A methionine on a helix, surrounded by glutamates, is the most distinctive residue of this site on Streptomyces 4-hydroxy-3-methylbut-2-en-1-yl diphosphate synthase. A second helix and a short loop complete the surface, and the binder is a nanobody (VHH). All structures and outcomes here are predictions from a model, and none has been checked by experiment.

Target sequence, possibly one domain of the enzyme: MDVYKLAEEVTAGLTGMEVPLRVAVMGCVVNGPGEAREADLGVASGNGKGQIFVKGEVIKTVPESKIVETLIEEAMKLAEQMEADGVASGEPATGTPTVTVS

Starting nanobody: QVQLQESGGGLVQAGGSLRLSCAASGHTISVKIMGWFRQAPGKEREFVGAIRLYGDKTSYADSVKDRFTISRDNAKNTVYLEMNNLKPEDTAVYYCAASQSPRRVGRFEENINYWGQGTQVTVSS

Here is the predicted structure of the unmutated complex.
């Protein structure tokens, strides 16, 4: 899988979101858990599959064709949580998603 | 840029059924929520229902709950409004709407980025 094309599609899907999510798109799983801990959400892509991780933990493995959809769905869940946390604390999160490639 | 095109409106007898479609084109990957509003003559536009395009959660106005169903195709480019047991008070222009922002999913009507042109539904007695 072309990791740069994947990152472009993820970035396109995140357009319009107003939350400061850090999203990591990785082309292999070597040392992936280490970098996964610094991102809110991400995928390690390899062998026609993607390992989806949230807050540093792999939550599922999906076929390559489901990677973008799954990341956007998980991003929406995280955005809802961040909004709820912001209301509870009185300091709502601001910003837009960032996507990194490695 | 996203364009929305409604279809399927028309004249139907009370108690009948009708299915509206809303086709989205353009930068549709960024659309997270689609839904329907309606406006009867002399009234304010009101929310009818919405569907999340990722996760498939639906919500409906109380006035149409149990009679209307929102669904979508597998490509997430077309959303349907299936209207059953139609009543004269359902007569309105029905608008498709789309949102790119999930921050206020339960507040869809405050987060509309794109509107369709509307399709007329007329329910005769």
């Amino acid at each position: 899988m072309d990791v740069y094309k994947l990152a472009e599609e993820v970035t396109a899907g995140l357009t319009g979101m107003e939350v400061p999510l850090r999203v990591a798109v990785m082309g292999c799983v070597v040392n992936g858990p280490g970098e996964a801990r610094e991102a809110d959400l991400g995928v390690a892509s390899g062998n026609g599959k993607g390992q989806i991780f949230v807050k540093g933990e792999v939550i599922k493995t999906v076929p390559e064709s489901k990677i973008v959809e799954t990341l956007i769905e998980e991003a929406m869940k995280l955005a809802e949580q961040m909004e709820a946390d912001g209301v509870a604390s009185g300091e709502p999160a601001t910003g837009t998603p960032t996507v990194t490639v490695s | 840029q996203v364009q929305l095109q409604e279809s399927g409106g028309g004249l139907v007898q009370a108690g009948g059924s009708l299915r509206l479609s809303c086709a989205a084109s353009g930068h549709t990957i960024s659309v997270k929520i689609m839904g329907w509003f309606r406006q009867a003559p002399g009234k304010e536009r009101e929310f009818v229902g919405a569907i999340r395009l990722y996760g498939d959660k639906t919500s409906y106005a109380d006035s149409v709950k149990d009679r209307f169903t929102i669904s979508r195709d597998n490509a997430k480019n077309t959303v349907y409004l299936e209207m059953n047991n139609l009543k004269p008070e359902d007569t309105a222009v029905y608008y498709c709407a789309a949102s790119q922002s999930p921050r206020r999913v339960g507040r869809f009507e405050e987060n509309i980025n794109y509107w369709g042109q509307g399709t007329q539904v007329t329910v005769s007695s």

Numbering is sequential along each chain, with no antibody scheme. At the start, the nanobody's CDR1 lies along target A12, G13 and T15. Its K32 hydrogen-bonds to the backbone of target G13 and T15 and rests against M17 and M76, the central methionine. R52 and Y54 of CDR2 and P102 of CDR3 also meet target M76. Every replacement is in the nanobody, and each variant is built on and compared with the best design so far.

According to the prediction, the variant with K32V in CDR1 and R103T in CDR3 binds far worse than the starting design. The model cannot place it reliably on the target. R103 only grazes target E18 and E83, so the likelier cause is the loss of K32: valine is too short to match its reach and has no amine to offer the target's backbone.

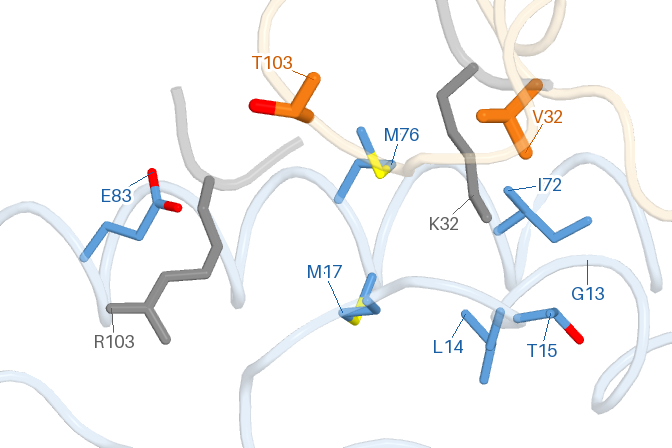
K32V and R103T near target G13, T15, M17, M76 and E83, with old side chains gray, new ones orange and target residues blue. Throughout, dashed lines are the polar contacts of just the one model drawn; a bond that most other predictions lack is treated as absent in the text.

Predicted binding after Y54R and G55A, both in CDR2, is sharply reduced, and no dependable complex emerges. Y54 lies across target E69, I72, E73 and M76, while G55 just brushes E73. Arginine might seem suited to the glutamates, but it probably covers the isoleucine and methionine less well than a flat ring. Alanine may also restrict the loop's backbone.

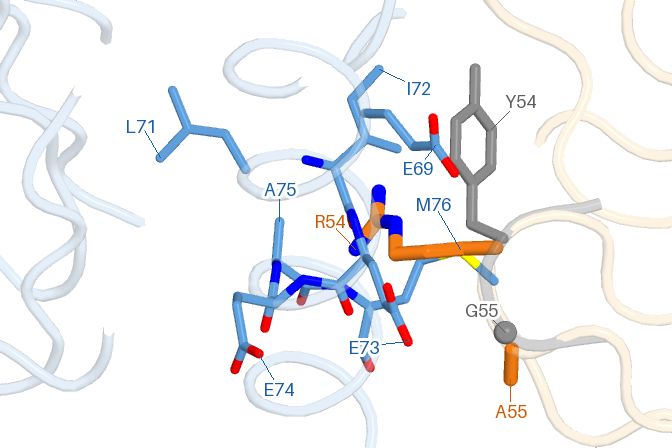
Y54R and G55A, laid onto the earlier design's pose, near target E69, I72, E73 and M76.

With K32I and Y54N, the modelled grip is far looser than before, and the binding position is uncertain. Isoleucine cannot make the lysine's hydrogen bonds to target G13 and T15, and asparagine offers little nonpolar surface to target I72 and M76. Either loss could be responsible.

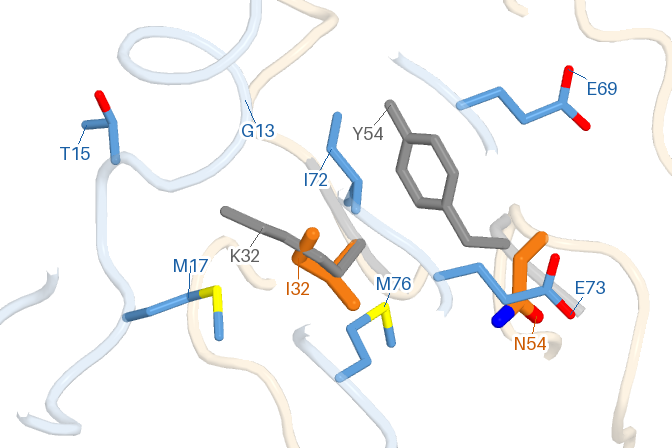
K32I and Y54N, laid onto the earlier design's pose, near target G13, T15, I72 and M76.

The variant with H27N in CDR1, R52A in CDR2 and Q100L in CDR3 is predicted to bind better than the starting design. L100 settles against target G16, which the glutamine only skimmed. Glycine leaves the backbone exposed, and a leucine can plausibly lie close to it. The other changes give up contacts: N27 lets go of target A12, and A52 loses the salt bridge to target E80 and most of the contact with M76. Nanobody K57 pairs with that glutamate instead, while nanobody S30 eases off target T15. No single replacement can be credited, and all three are carried forward.

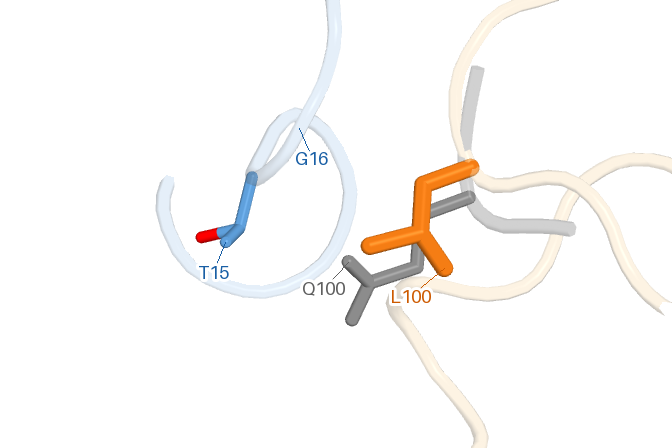
Q100L beside target T15 and G16.

Binding after S30Y in CDR1 and S101N in CDR3 is computed to be much weaker, with no trustworthy placement. Both serines sit at the edge of contact, S30 by target A12, G13 and T15, and S101 by target G16, M17 and E18. Larger side chains may not fit so near this loop.

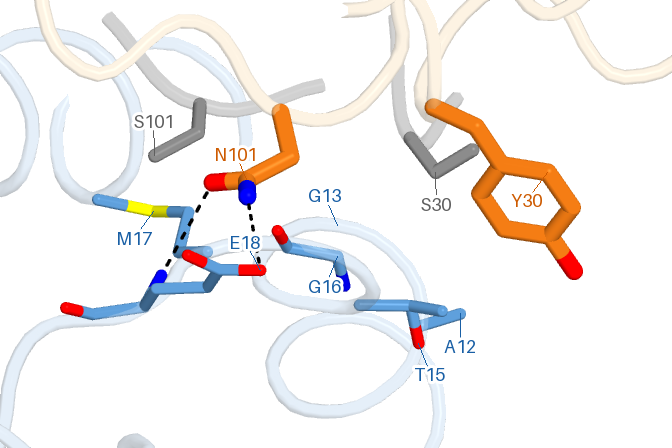
S30Y and S101N near target A12, G13 and the loop from T15 to E18.

The predicted grip of the I29L, S101G and R103Y variant is looser than that of the best design so far. In CDR1, L29 makes only glancing contact where isoleucine sat against target A12 and G13. G101 keeps just a light touch on target G16. R103, which in the best design so far forms salt bridges with target E18 and E83, becomes a tyrosine that hardly engages them. Nanobody K32 also loses a contact with target L14, so the weakening is spread across the site.

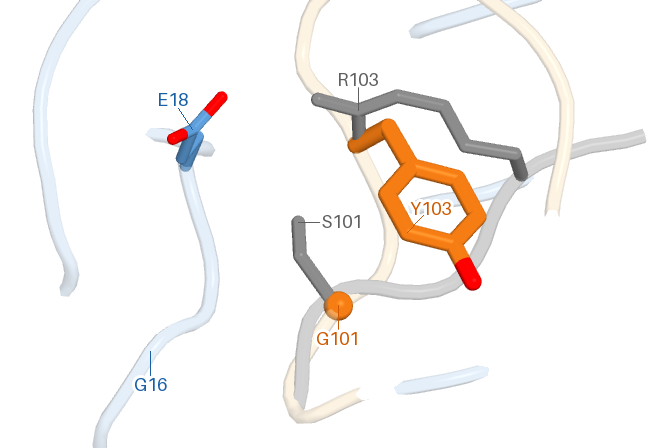
R103Y and S101G near target G16 and E18, with the old binder laid onto the new pose.

According to the model, the G55Q and P102L variant binds far worse. Q55 reaches target M76, and L102 keeps the proline's contacts with target M17 and M76. Nanobody I29 gains target V68, and the nanobody's own K76 pairs with target E69, but its K32 loses target L14 and its K57 loses target E80. The contacts do not explain so large a drop, though extra bulk around the methionine may play a part.

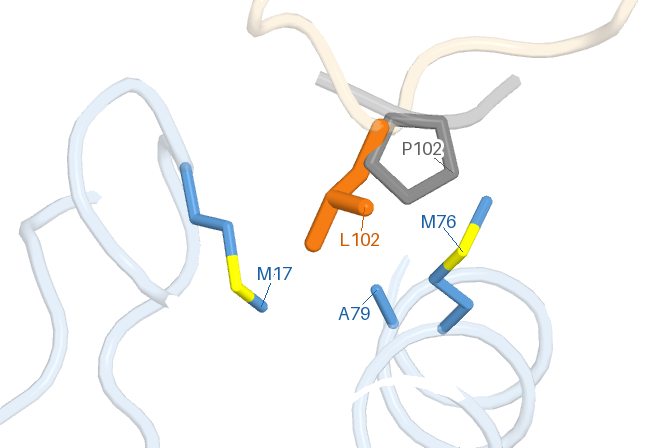
P102L beside target M17, M76 and A79.

Predicted binding after L100S and R104P, both in CDR3, is reduced. Serine gives up the leucine's seat on target G16. Proline presses on target A79, E80 and E83, where the arginine was only loosely engaged, but the whole nanobody shifts. Its P102 and K57 pick up packing, while its I29 comes off target A12 and G13 and its K32 off target L14. The gains apparently do not make up for the loosened CDR1.

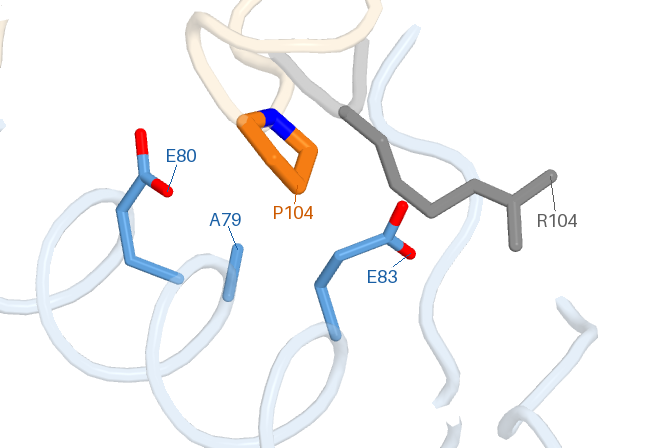
R104P near target A79, E80 and E83, with the old binder laid onto the new pose.

With I29L and S101G alone, the computed grip is far looser, and the model finds no convincing arrangement. Leucine branches farther from the backbone than isoleucine and may fit target A12 and G13 less closely, while glycine may make CDR3 more flexible. The same pair does less harm when R103Y accompanies it, which suggests that the tyrosine helps in that setting.

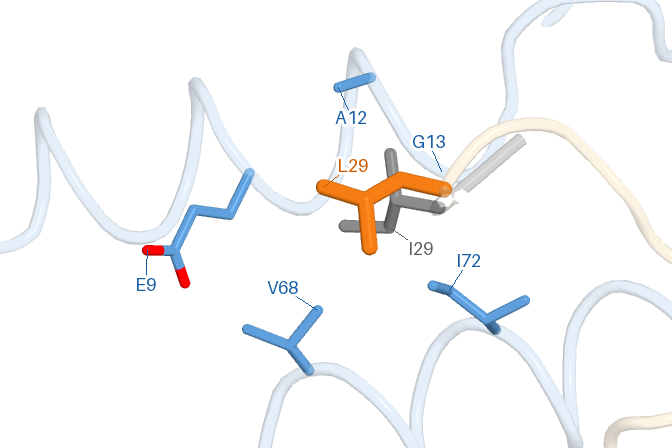
I29L, laid onto the earlier design's pose, near target E9, A12, G13, V68 and I72.

The P102A and R103Y variant is predicted to bind better than the best design so far. Alanine withdraws from target M17 and only grazes M76. The tyrosine trades the arginine's salt bridges for a broad contact with target M76, A79, E80 and E83, including a hydrogen bond to E83. Its ring can cover the helix while its hydroxyl suits the acidic surroundings, and the smaller neighbor may give it room. Nanobody I29 gains target E9 and nanobody R104 pairs with target E83, although the bridge from K57 to target E80 goes. Both replacements are kept.

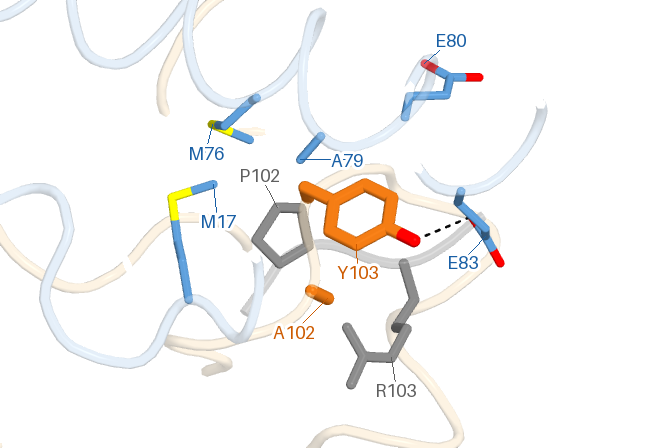
R103Y and P102A near target M17, M76, A79, E80 and E83, with the old binder laid onto the new pose.

Binding after I29H and Y54W is expected to fall steeply, and the complex is no longer modelled with confidence. Histidine puts a polar ring where isoleucine fits against target E9, A12 and G13. Tryptophan stays aromatic, but is wider than tyrosine and may not fit the same patch around target I72 and M76. The two effects cannot be separated.

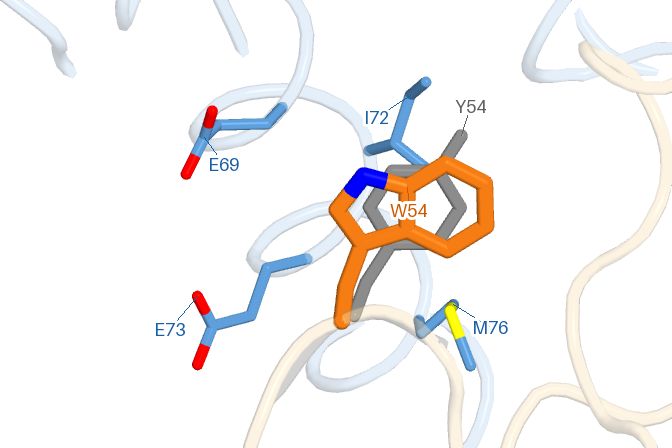
Y54W, laid onto the earlier design's pose, near target E69, I72, E73 and M76.

The modelled grip with L100Q and Y103R, which restore two starting residues, is looser than before. Glutamine skims target T15, G16 and M17 much as the leucine now does. Arginine hydrogen-bonds to the backbone of target E18 and A79 and touches V19, A79 and E83, but leaves M76 and E80. Nanobody I29 also loses target E9, and K32 loses target L14. Covering the methionine seems to be worth more than the new hydrogen bonds.

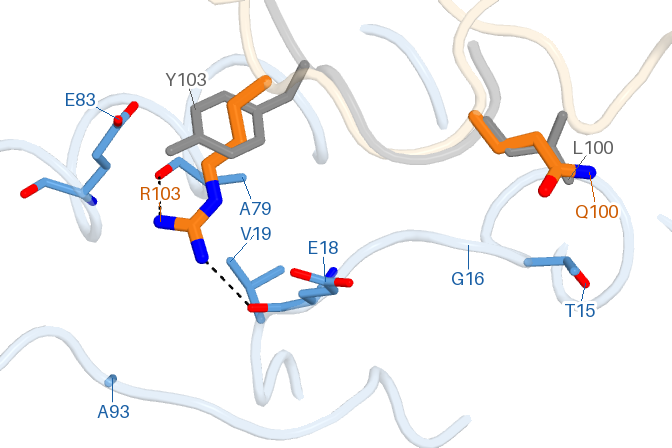
Y103R and L100Q near target T15, G16, E18, V19, A79 and E83.

According to the prediction, the G55K and L100A variant binds far worse. K55 comes near target E73 and K77 without forming a salt bridge, and A100 keeps the same faint contacts as leucine. Nanobody K76 pairs with target E69, and nanobody K32 loses target L14. These small changes leave the drop largely unexplained, though position 55 may need the backbone freedom of glycine.

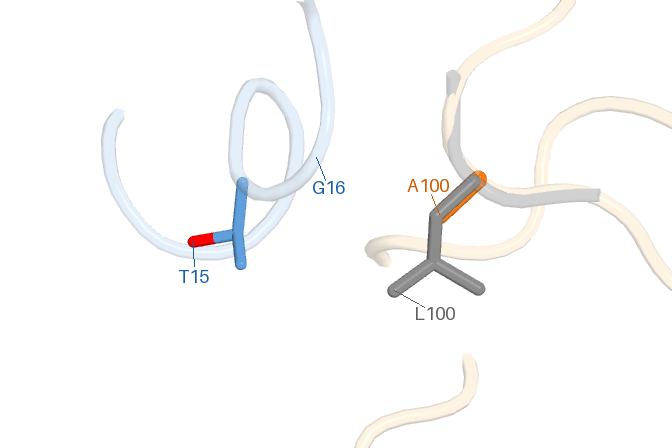
L100A beside target T15 and G16.

Predicted binding after A102F and Y103H is greatly reduced, with no reliable docking position. Phenylalanine adds a large ring where alanine just reaches target M76, which could crowd the interface. Histidine is shorter and more polar than tyrosine, and probably cannot span the helix from target M76 to E83.

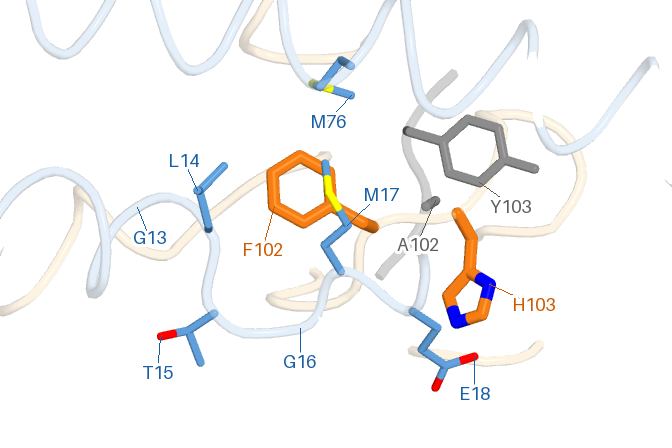
A102F and Y103H near target M76 and the stretch from G13 to E18.

The I29F and G55P variant's computed grip is far looser, and its placement is again unresolved. Phenylalanine may be too bulky for the isoleucine's spot on target E9, A12 and G13. Proline, near target E73, replaces the most flexible backbone with the most restricted one and could distort the loop that holds nanobody Y54.

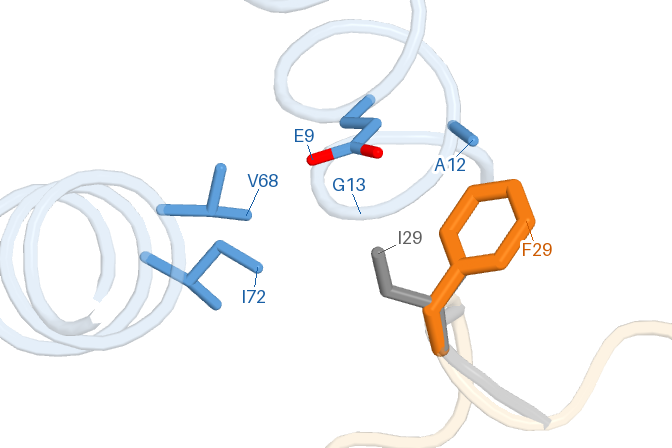
I29F, laid onto the earlier design's pose, near target E9, A12, G13, V68 and I72.

The variant with Y103R and R107Y, both in CDR3, is predicted to bind far worse. R103 pairs with target E83 but gives up the tyrosine's coverage of M76, A79 and E80. Nanobody positions 104 and 107 both lose their salt bridges to target E83, and Y107 hardly touches it. A new contact between nanobody A102 and target M17 appears to be little compensation.

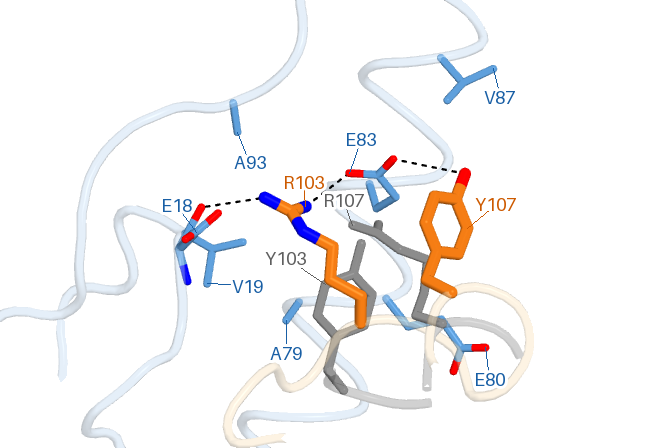
Y103R and R107Y near target E18, V19, A79, E80 and E83.

Binding after N27L and A52K is predicted to improve. Neither old residue holds a steady contact, whereas L27 lies against target T15 and K52 against target M76. Leucine suits the threonine's methyl group, and lysine's hydrocarbon stem suits the methionine, so both plausibly fill unused space. Nanobody I29, L100 and S101 gain packing on target I72, G16 and E18 respectively, while nanobody K32 loses target L14 and R104 loses its bridge to target E83. Both replacements are kept.

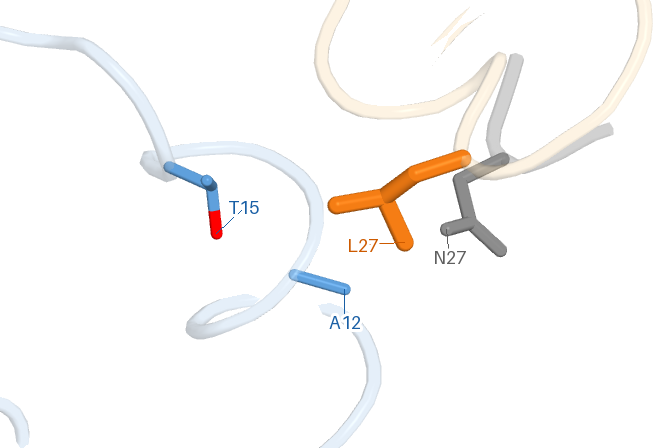
N27L beside target A12 and T15.

This variant is the best overall. It differs from the start by H27L, R52K, Q100L, P102A and R103Y, has a confidently modelled interface, and is predicted to bind far better than the starting nanobody.

Final sequence: QVQLQESGGGLVQAGGSLRLSCAASGLTISVKIMGWFRQAPGKEREFVGAIKLYGDKTSYADSVKDRFTISRDNAKNTVYLEMNNLKPEDTAVYYCAASLSAYRVGRFEENINYWGQGTQVTVSS

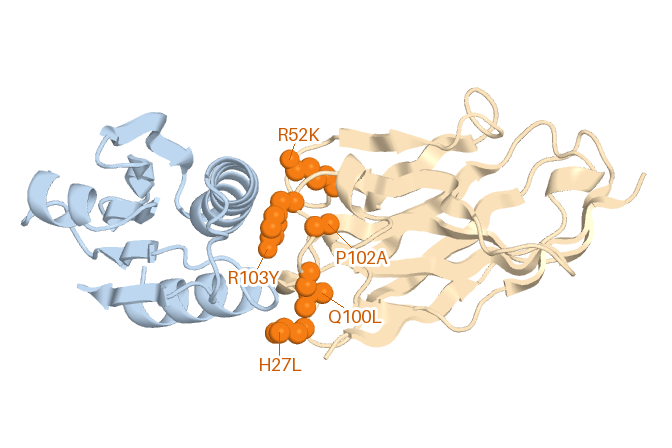
The final complex, with the target pale blue, the binder pale orange and side chains that differ from the start as orange spheres.

The predictions favor a binder that surrounds target M76 with rings and long side chains. Nanobody Y54 covers it together with target E69, I72 and E73, and Y103 covers it together with target M17, A79, E80 and E83. Lysine at 52 adds its stem, and lysine at 32 both touches the methionine and hydrogen-bonds to the backbone of target G13 and T15. Along the other helix and the loop, the preference is for aliphatic side chains: isoleucine at 29 on target A12 and G13, and leucines at 27 and 100 on target T15 and G16. Arginines at 104 and 107 can meet the acidic edge around target E80 and E83.

Because replacements are made in groups, the cautions for individual positions are inferences. The predictions favor keeping nanobody K32, Y54 and I29 even over close substitutes, retaining glycine at 55 and serine at 30 and 101, and avoiding bulk at 102. They also argue against trading a tyrosine for arginine simply because the site is rich in glutamates.